A binder for this site on ACP-II from Arachnia propionica had to deal with a surface of mixed chemistry. Acidic side chains, which are costly to remove from water without a polar partner, lay among small and hydrophobic residues on two helical stretches and the N-terminal tail. The binder was a nanobody of 125 residues. Every structure and outcome described here was predicted by computer, and none was measured.

Target sequence: MSISDLEATLIDVIAEILPDVDLASIHPESTLVELGANSVDRMEIISELLEVCGARVPMVEFVGASTVREIARRAGAKSPAMV

Starting nanobody: QVQLVESGGGSVQAGGSLRLSCAASGTISRIYIMGWFRQAPGKEREGVAALLTRSGSTYYADSVKGRFTVSLDNAKNTVYLQMNSLKPEDTALYYCAAARRLTDEYYSAEAYDYWGQGTQVTVSA

Predicted structure:
């Protein structure tokens, strides 16, 4: 699985958790803040992504990750089959 | 609860083509991978193709790459396996499978939570 596969999955998770965000408006360069996520939403979004992909990445690894792309990249960084 | 129903199997001569369909129903919103598996008599079940439902990315076993194409019709919740340039060694019972988690285990049966009943493909020389 590629980083773009994780991005597509994360975009879907964001649309499920943030009730008024249009799926088509979410891009890899979008930040969670600009999409309207608060700190609780951010934790829920990252936790759900990790659950979906079965990743064991500590939450501290996401400190400073603001965009969909960067969050997806960090969720995939510990996967040995991330190609 | 997800139900998978395969169709499109049959008999064809070597070099021919078939298209398999897998209609998915039930709680399909949380399915992240759709896979195709096959099992020939006396052999272990093997993964042949997978499609990631969110990205549309596809993966193929080396034995079918270039000959088989997996695709998804989201409007019909149906995944297809287009099989071209069929060979006698493609003869098998073909299964559709679905996974609730996005993993890299595309060809491992253990990664898939739901299975169809299978459809027979027979390729004669």
């Amino acid at each position: 699985m590629s980083i773009s596969d994780l991005e597509a999955t994360l975009i879907d998770v964001i649309a499920e958790i943030l009730p008024d965000v249009d799926l088509a408006s979410i891009h890899p360069e979008s930040t969670l803040v600009e999409l309207g996520a608060n700190s609780v939403d951010r934790m829920e979004i990252i936790s759900e992504l990790l659950e979906v992909c079965g990743a064991r990445v500590p939450m501290v690894e996401f400190v400073g990750a603001s965009t969909v792309r960067e969050i997806a990249r960090r969720a995939g960084a510990k996967s040995p089959a991330m190609v | 609860q997800v139900q998978l129903v395969e169709s499109g199997g049959g008999s064809v001569q070597a070099g021919g083509s078939l298209r398999l369909s897998c209609a998915a129903s039930g709680t399909i919103s949380r399915i992240y991978i759709m896979g195709w598996f096959r099992q020939a008599p006396g052999k272990e079940r093997e993964g042949v193709a997978a499609l990631l439902t969110r990205s549309g990315s596809t993966y193929y076993a080396d034995s079918v790459k270039g000959r088989f194409t997996v695709s998804l019709d989201n409007a019909k919740n149906t995944v297809y396996l287009q099989m071209n340039s069929l060979k006698p060694e493609d003869t098998a019972l073909y299964y559709c499978a679905a996974a609730r988690r996005l993993t890299d285990e595309y060809y491992s049966a253990e990664a898939y939570d739901y299975w169809g009943q299978g459809t027979q493909v027979t390729v004669s020389a």

Residues are numbered sequentially along each chain, with no antibody numbering scheme. Each variant was built on the best design so far and compared with it.

The first substitution was R30H, in CDR1, where the arginine formed a salt bridge with target E48. The modelled interaction got stronger, and H30 was carried forward. The histidine gave up the salt bridge and only grazed target E16, so the contacts did not explain the gain.

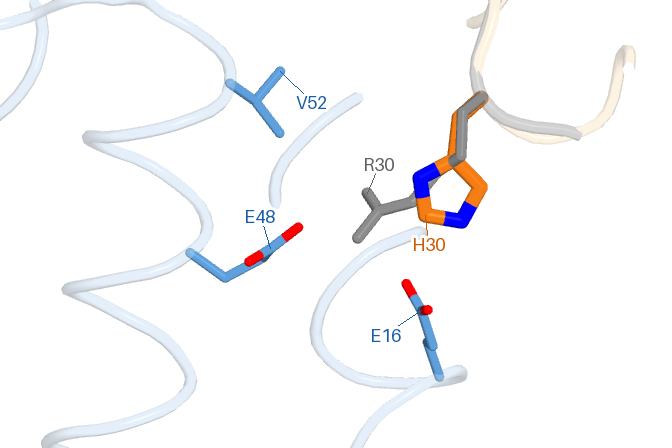
R30H near target E16, E48 and V52, with the old side chain in gray, the new one in orange and target residues in blue. These views use one predicted model apiece and draw its polar contacts as dashes; the text counts only contacts that most of the models share.

Y32N changed a CDR1 tyrosine that rested against target T9 and V52. The predicted interaction became much weaker, with no reliable placement of the nanobody, and Y32 stayed. Asparagine is short and polar, and probably could not cover the methyl groups of those two residues as the ring had.

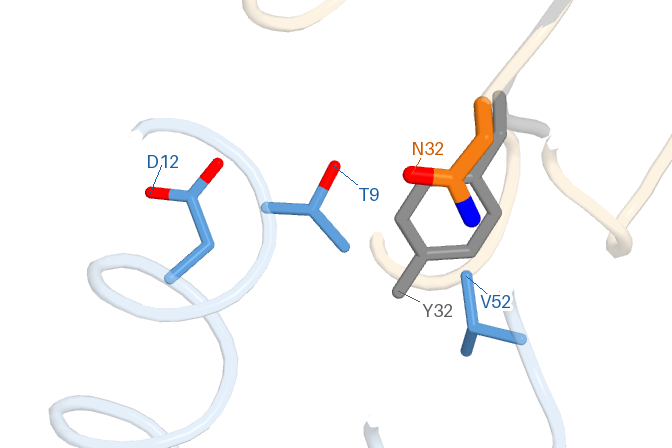
Y32N with target T9, D12 and V52.

Y59V and Y106W came together. In CDR2, Y59 hydrogen-bonded to target D5, while in CDR3, Y106 lay against target M1 and hydrogen-bonded to its backbone. The pair weakened the modelled interaction and was dropped. Neither new residue kept a consistent contact, although binder L102 gained packing against target V52. Both tyrosine hydroxyls were gone, but their separate effects could not be told apart.

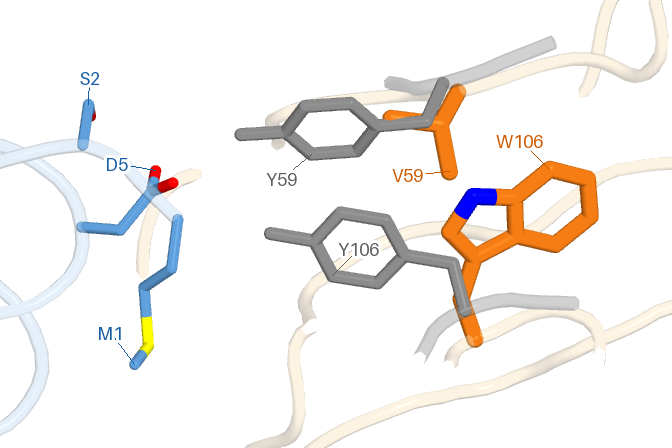
Y59V and Y106W with target M1, S2 and D5.

Y32R put a long, positively charged side chain in place of the ring on target T9 and V52. The computed interaction was far weaker, and the variant was discarded. No dependable binding geometry emerged. Despite the acidic target, a flexible cation seemed a poor replacement on this largely nonpolar patch.

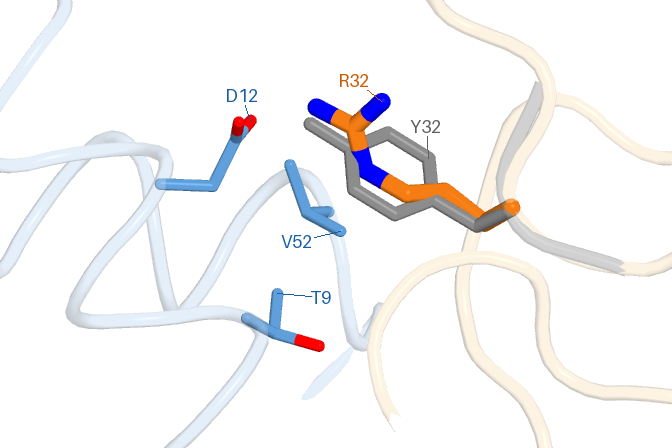
Y32R, laid onto the earlier design's pose, with target T9, D12 and V52.

Y106I replaced the tyrosine that both touched target M1 and hydrogen-bonded to its backbone. The modelled interaction got weaker, so Y106 remained. Isoleucine made no lasting contact, and a new salt bridge from binder R101 to target E51 did not compensate. The shorter, branched side chain probably lacked the reach for M1, and it had no hydroxyl to offer.

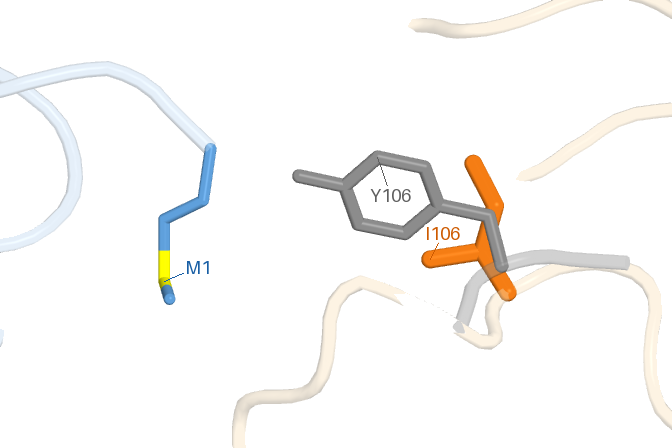
Y106I with target M1.

The next variant combined Y32D, at the contact with target T9 and V52, with R54Q. In CDR2, R54 lay along target A8, T9 and D12 and formed a salt bridge with D12. A much weaker predicted interaction ruled the pair out, and the complex had no trustworthy arrangement. Aspartate brought negative charge to an acidic surface and glutamine removed a complementary positive one, so either could have been responsible.

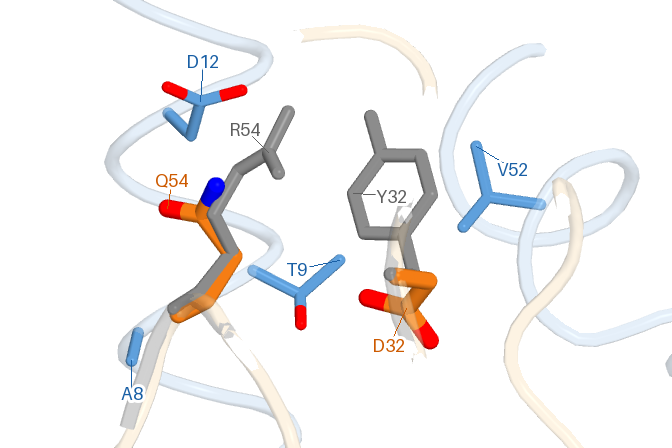
R54Q and Y32D, laid onto the earlier design's pose, with target A8, T9, D12 and V52.

R54K with Y106S altered both the arginine paired with target D12 and the tyrosine on target M1. The modelled interaction weakened sharply, and neither substitution was kept. The nanobody's position became uncertain. Lysine preserved the charge but lacked arginine's flat group of hydrogen-bond donors, and serine was probably too short to reach M1. The loss could not be assigned to one of them.

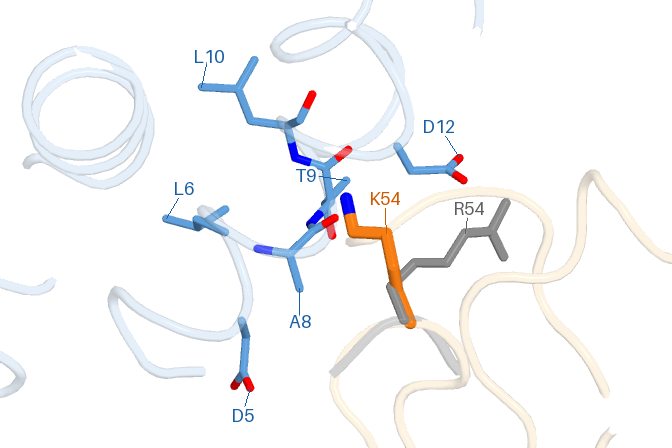
R54K, laid onto the earlier design's pose, with target D5, L6, A8, T9, L10 and D12.

Y32H tried a different ring against target T9 and V52. The predicted interaction was far weaker, and the tyrosine was retained. Again no convincing complex formed. Histidine is smaller and more polar than tyrosine, which suggested that the patch needed a broad hydrophobic face and that aromaticity alone was insufficient.

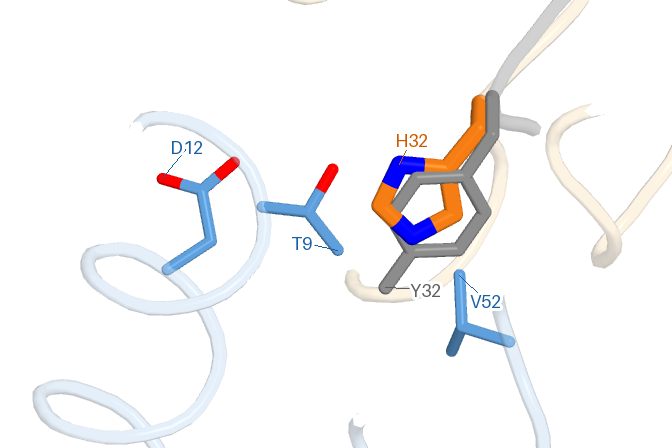
Y32H with target T9, D12 and V52.

Y59N exchanged the tyrosine hydrogen-bonded to target D5 for a short amide. The modelled interaction was essentially unchanged, and the best design so far kept Y59. Asparagine held no regular contact, and binder Y106 lost its packing against target M1. The hydrogen bond appeared dispensable, perhaps because binder S55 and S57 also served D5.

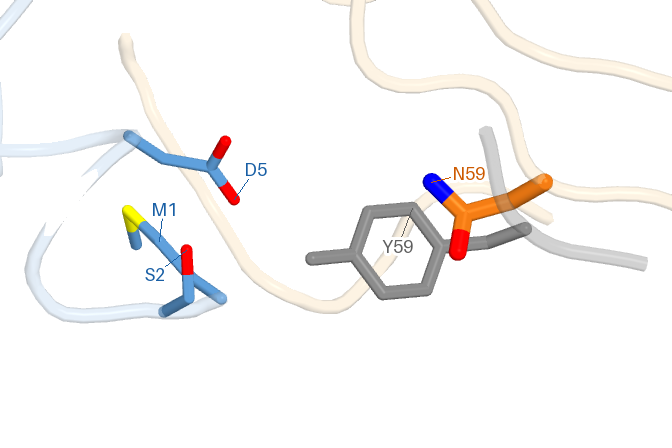
Y59N with target M1, S2 and D5.

R54Y and S57N changed two CDR2 residues, the arginine on target A8, T9 and D12 and a serine hydrogen-bonded to target D5. Together they made the computed interaction much weaker and were set aside. The prediction gave no credible docking. Tyrosine could not form the salt bridge, and asparagine may have crowded the groups around D5, but neither explanation was tested separately.

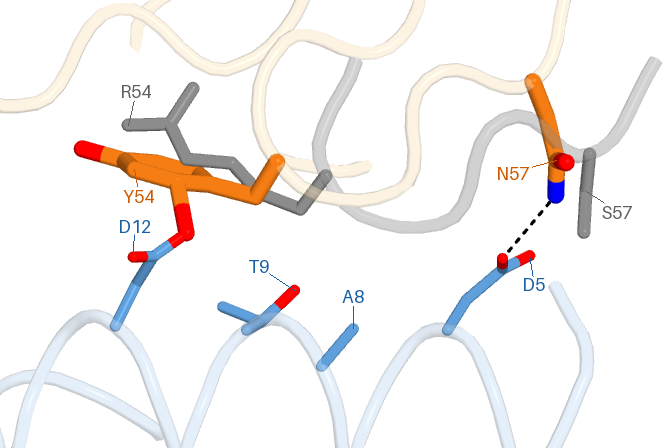
R54Y and S57N with target D5, A8, T9 and D12.

R54W was paired with Y106F, replacing the partner of target D12 and removing the hydroxyl from the ring on target M1. The modelled interaction got far weaker, so both original residues stayed. The binding mode was left unresolved. A rigid, neutral indole plausibly suited D12 poorly, though the missing hydroxyl could also have contributed.

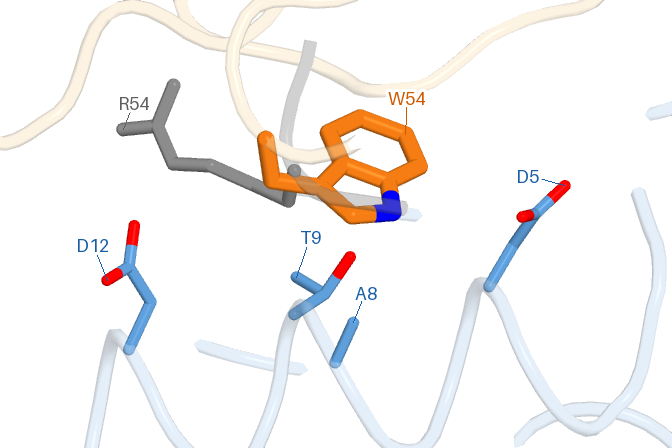
R54W with target D5, A8, T9 and D12.

R101K changed a CDR3 arginine that only brushed target E51 and V52. The predicted interaction strengthened, and K101 joined H30 in the best design so far. Lysine formed a salt bridge with E51 and a hydrogen bond to its backbone. With the charge unchanged, the gain probably came from geometry, the compact ammonium group fitting where the wider guanidinium had not settled.

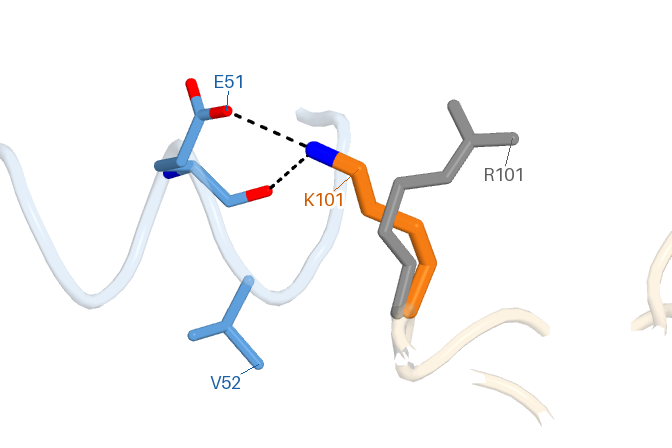
R101K with target E51 and V52.

Y106F was then made alone, at the tyrosine that packed against target M1 and hydrogen-bonded to its backbone. The result was a weaker modelled interaction, and the variant was not adopted. Phenylalanine preserved the packing but lost the hydrogen bond, suggesting that the hydroxyl contributed in this setting.

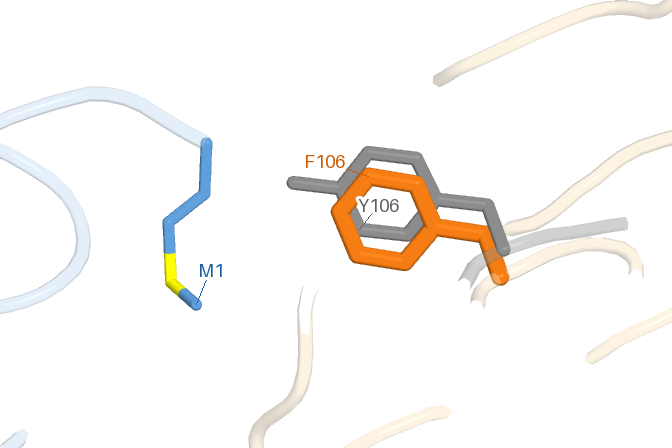
Y106F with target M1.

Y32H returned alongside D104N. The tyrosine covered target T9 and V52, while D104, in CDR3, touched target M1 and hydrogen-bonded to its backbone. The computed interaction fell steeply, and the pair was abandoned. The nanobody could not be placed with confidence. Y32H had already caused a comparable loss alone, so little could be learned about D104N.

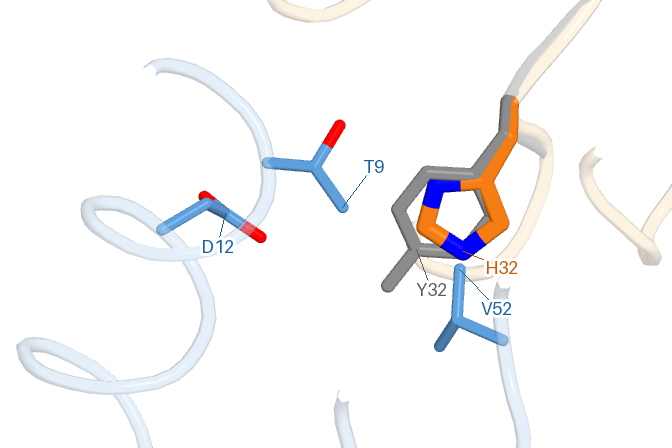
Y32H, laid onto the earlier design's pose, with target T9, D12 and V52.

S57R and L102F enlarged two interface residues. S57 hydrogen-bonded to target D5, and L102, in CDR3, packed against target M1 and T9 and shared a backbone-to-backbone hydrogen bond with target V52. Predicted binding became much weaker, leaving the best design so far as it was. No well-defined complex remained. Either larger side chain might have pushed the surfaces apart.

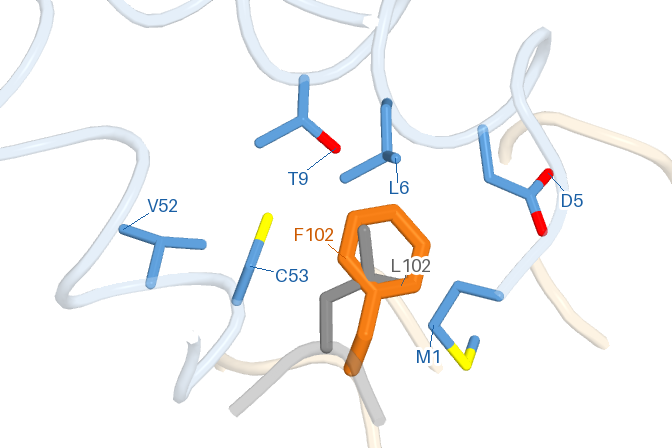
L102F with target M1, D5, L6, T9, V52 and C53.

L52V shortened the CDR2 leucine lying against target D5, and came with Y106F at the ring that packed on and hydrogen-bonded to target M1. The modelled interaction got stronger, and both substitutions were kept. Binder V52 still touched D5, and F106 still touched M1. Binder Y59 gained a hydrogen bond to the backbone of target S2, and binder L102 reached target L6. Since Y106F alone had been unfavorable on the same background, the gain pointed to L52V, by itself or in concert with F106. The smaller valine may have let the target's N-terminal segment settle closer.

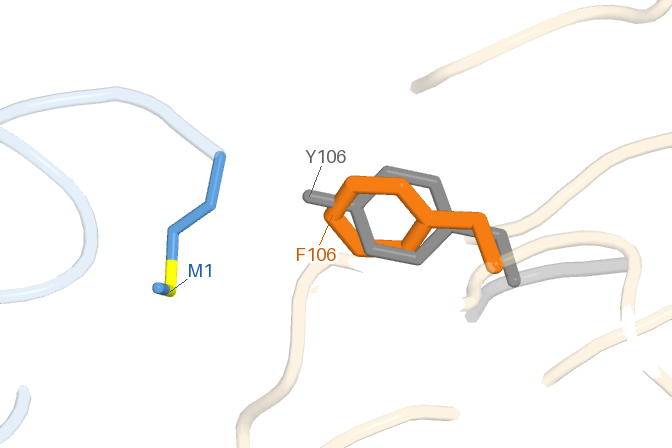
Y106F with target M1.

Y107F removed the hydroxyl from a CDR3 tyrosine that had no persistent contact with the target. The predicted interaction stayed about the same, and Y107 was retained. Phenylalanine did not engage the target either, consistent with a position outside the interface.

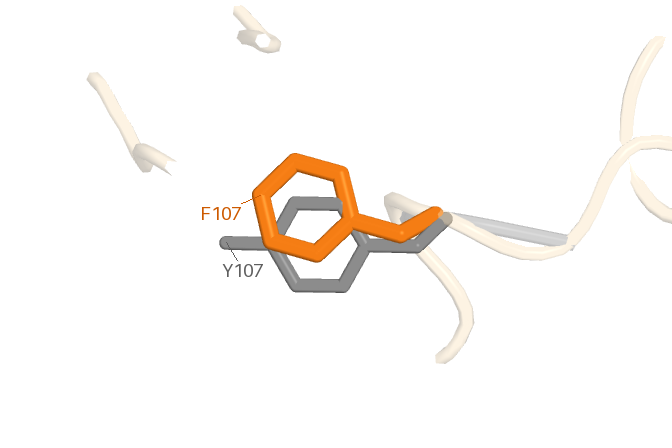
Y107F, with no target residue close enough to be drawn.

The best design overall carried R30H, L52V, R101K and Y106F. Its modelled interaction was far stronger than that of the starting nanobody, and its interface was predicted with moderate confidence.

Final nanobody: QVQLVESGGGSVQAGGSLRLSCAASGTISHIYIMGWFRQAPGKEREGVAALVTRSGSTYYADSVKGRFTVSLDNAKNTVYLQMNSLKPEDTALYYCAAARKLTDEFYSAEAYDYWGQGTQVTVSA

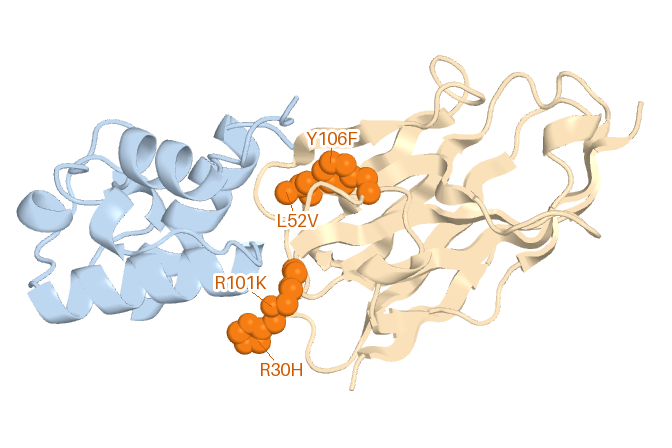
The final complex, with the target in pale blue, the binder in pale orange and the side chains that differ from the start as orange spheres.

The predictions favored a large aromatic side chain at binder position 32, covering target T9 and V52. Tyrosine was the only residue tried that served there, and smaller polar or charged replacements were the clearest changes to avoid. On the acidic side, they favored lysine at binder position 101 for target E51 and supported keeping R54 for target D12, although R54 was only ever replaced in pairs. Charge pairing was not rewarded everywhere, since histidine was preferred at binder position 30 despite the loss of a salt bridge.

Around target D5, the favored arrangement was a compact valine at binder position 52 with hydrogen bonds from binder S55, S57 and Y59, of which the last appeared the least essential among those varied. Binder L102 supplied packing against target M1, D5, L6 and T9 and a backbone hydrogen bond to target V52. Enlarging S57 and L102 together was strongly disfavored. Target M1 was held by binder D104 and by a six-membered aromatic ring at binder position 106, where the predictions disfavored isoleucine and supported phenylalanine only in the company of L52V.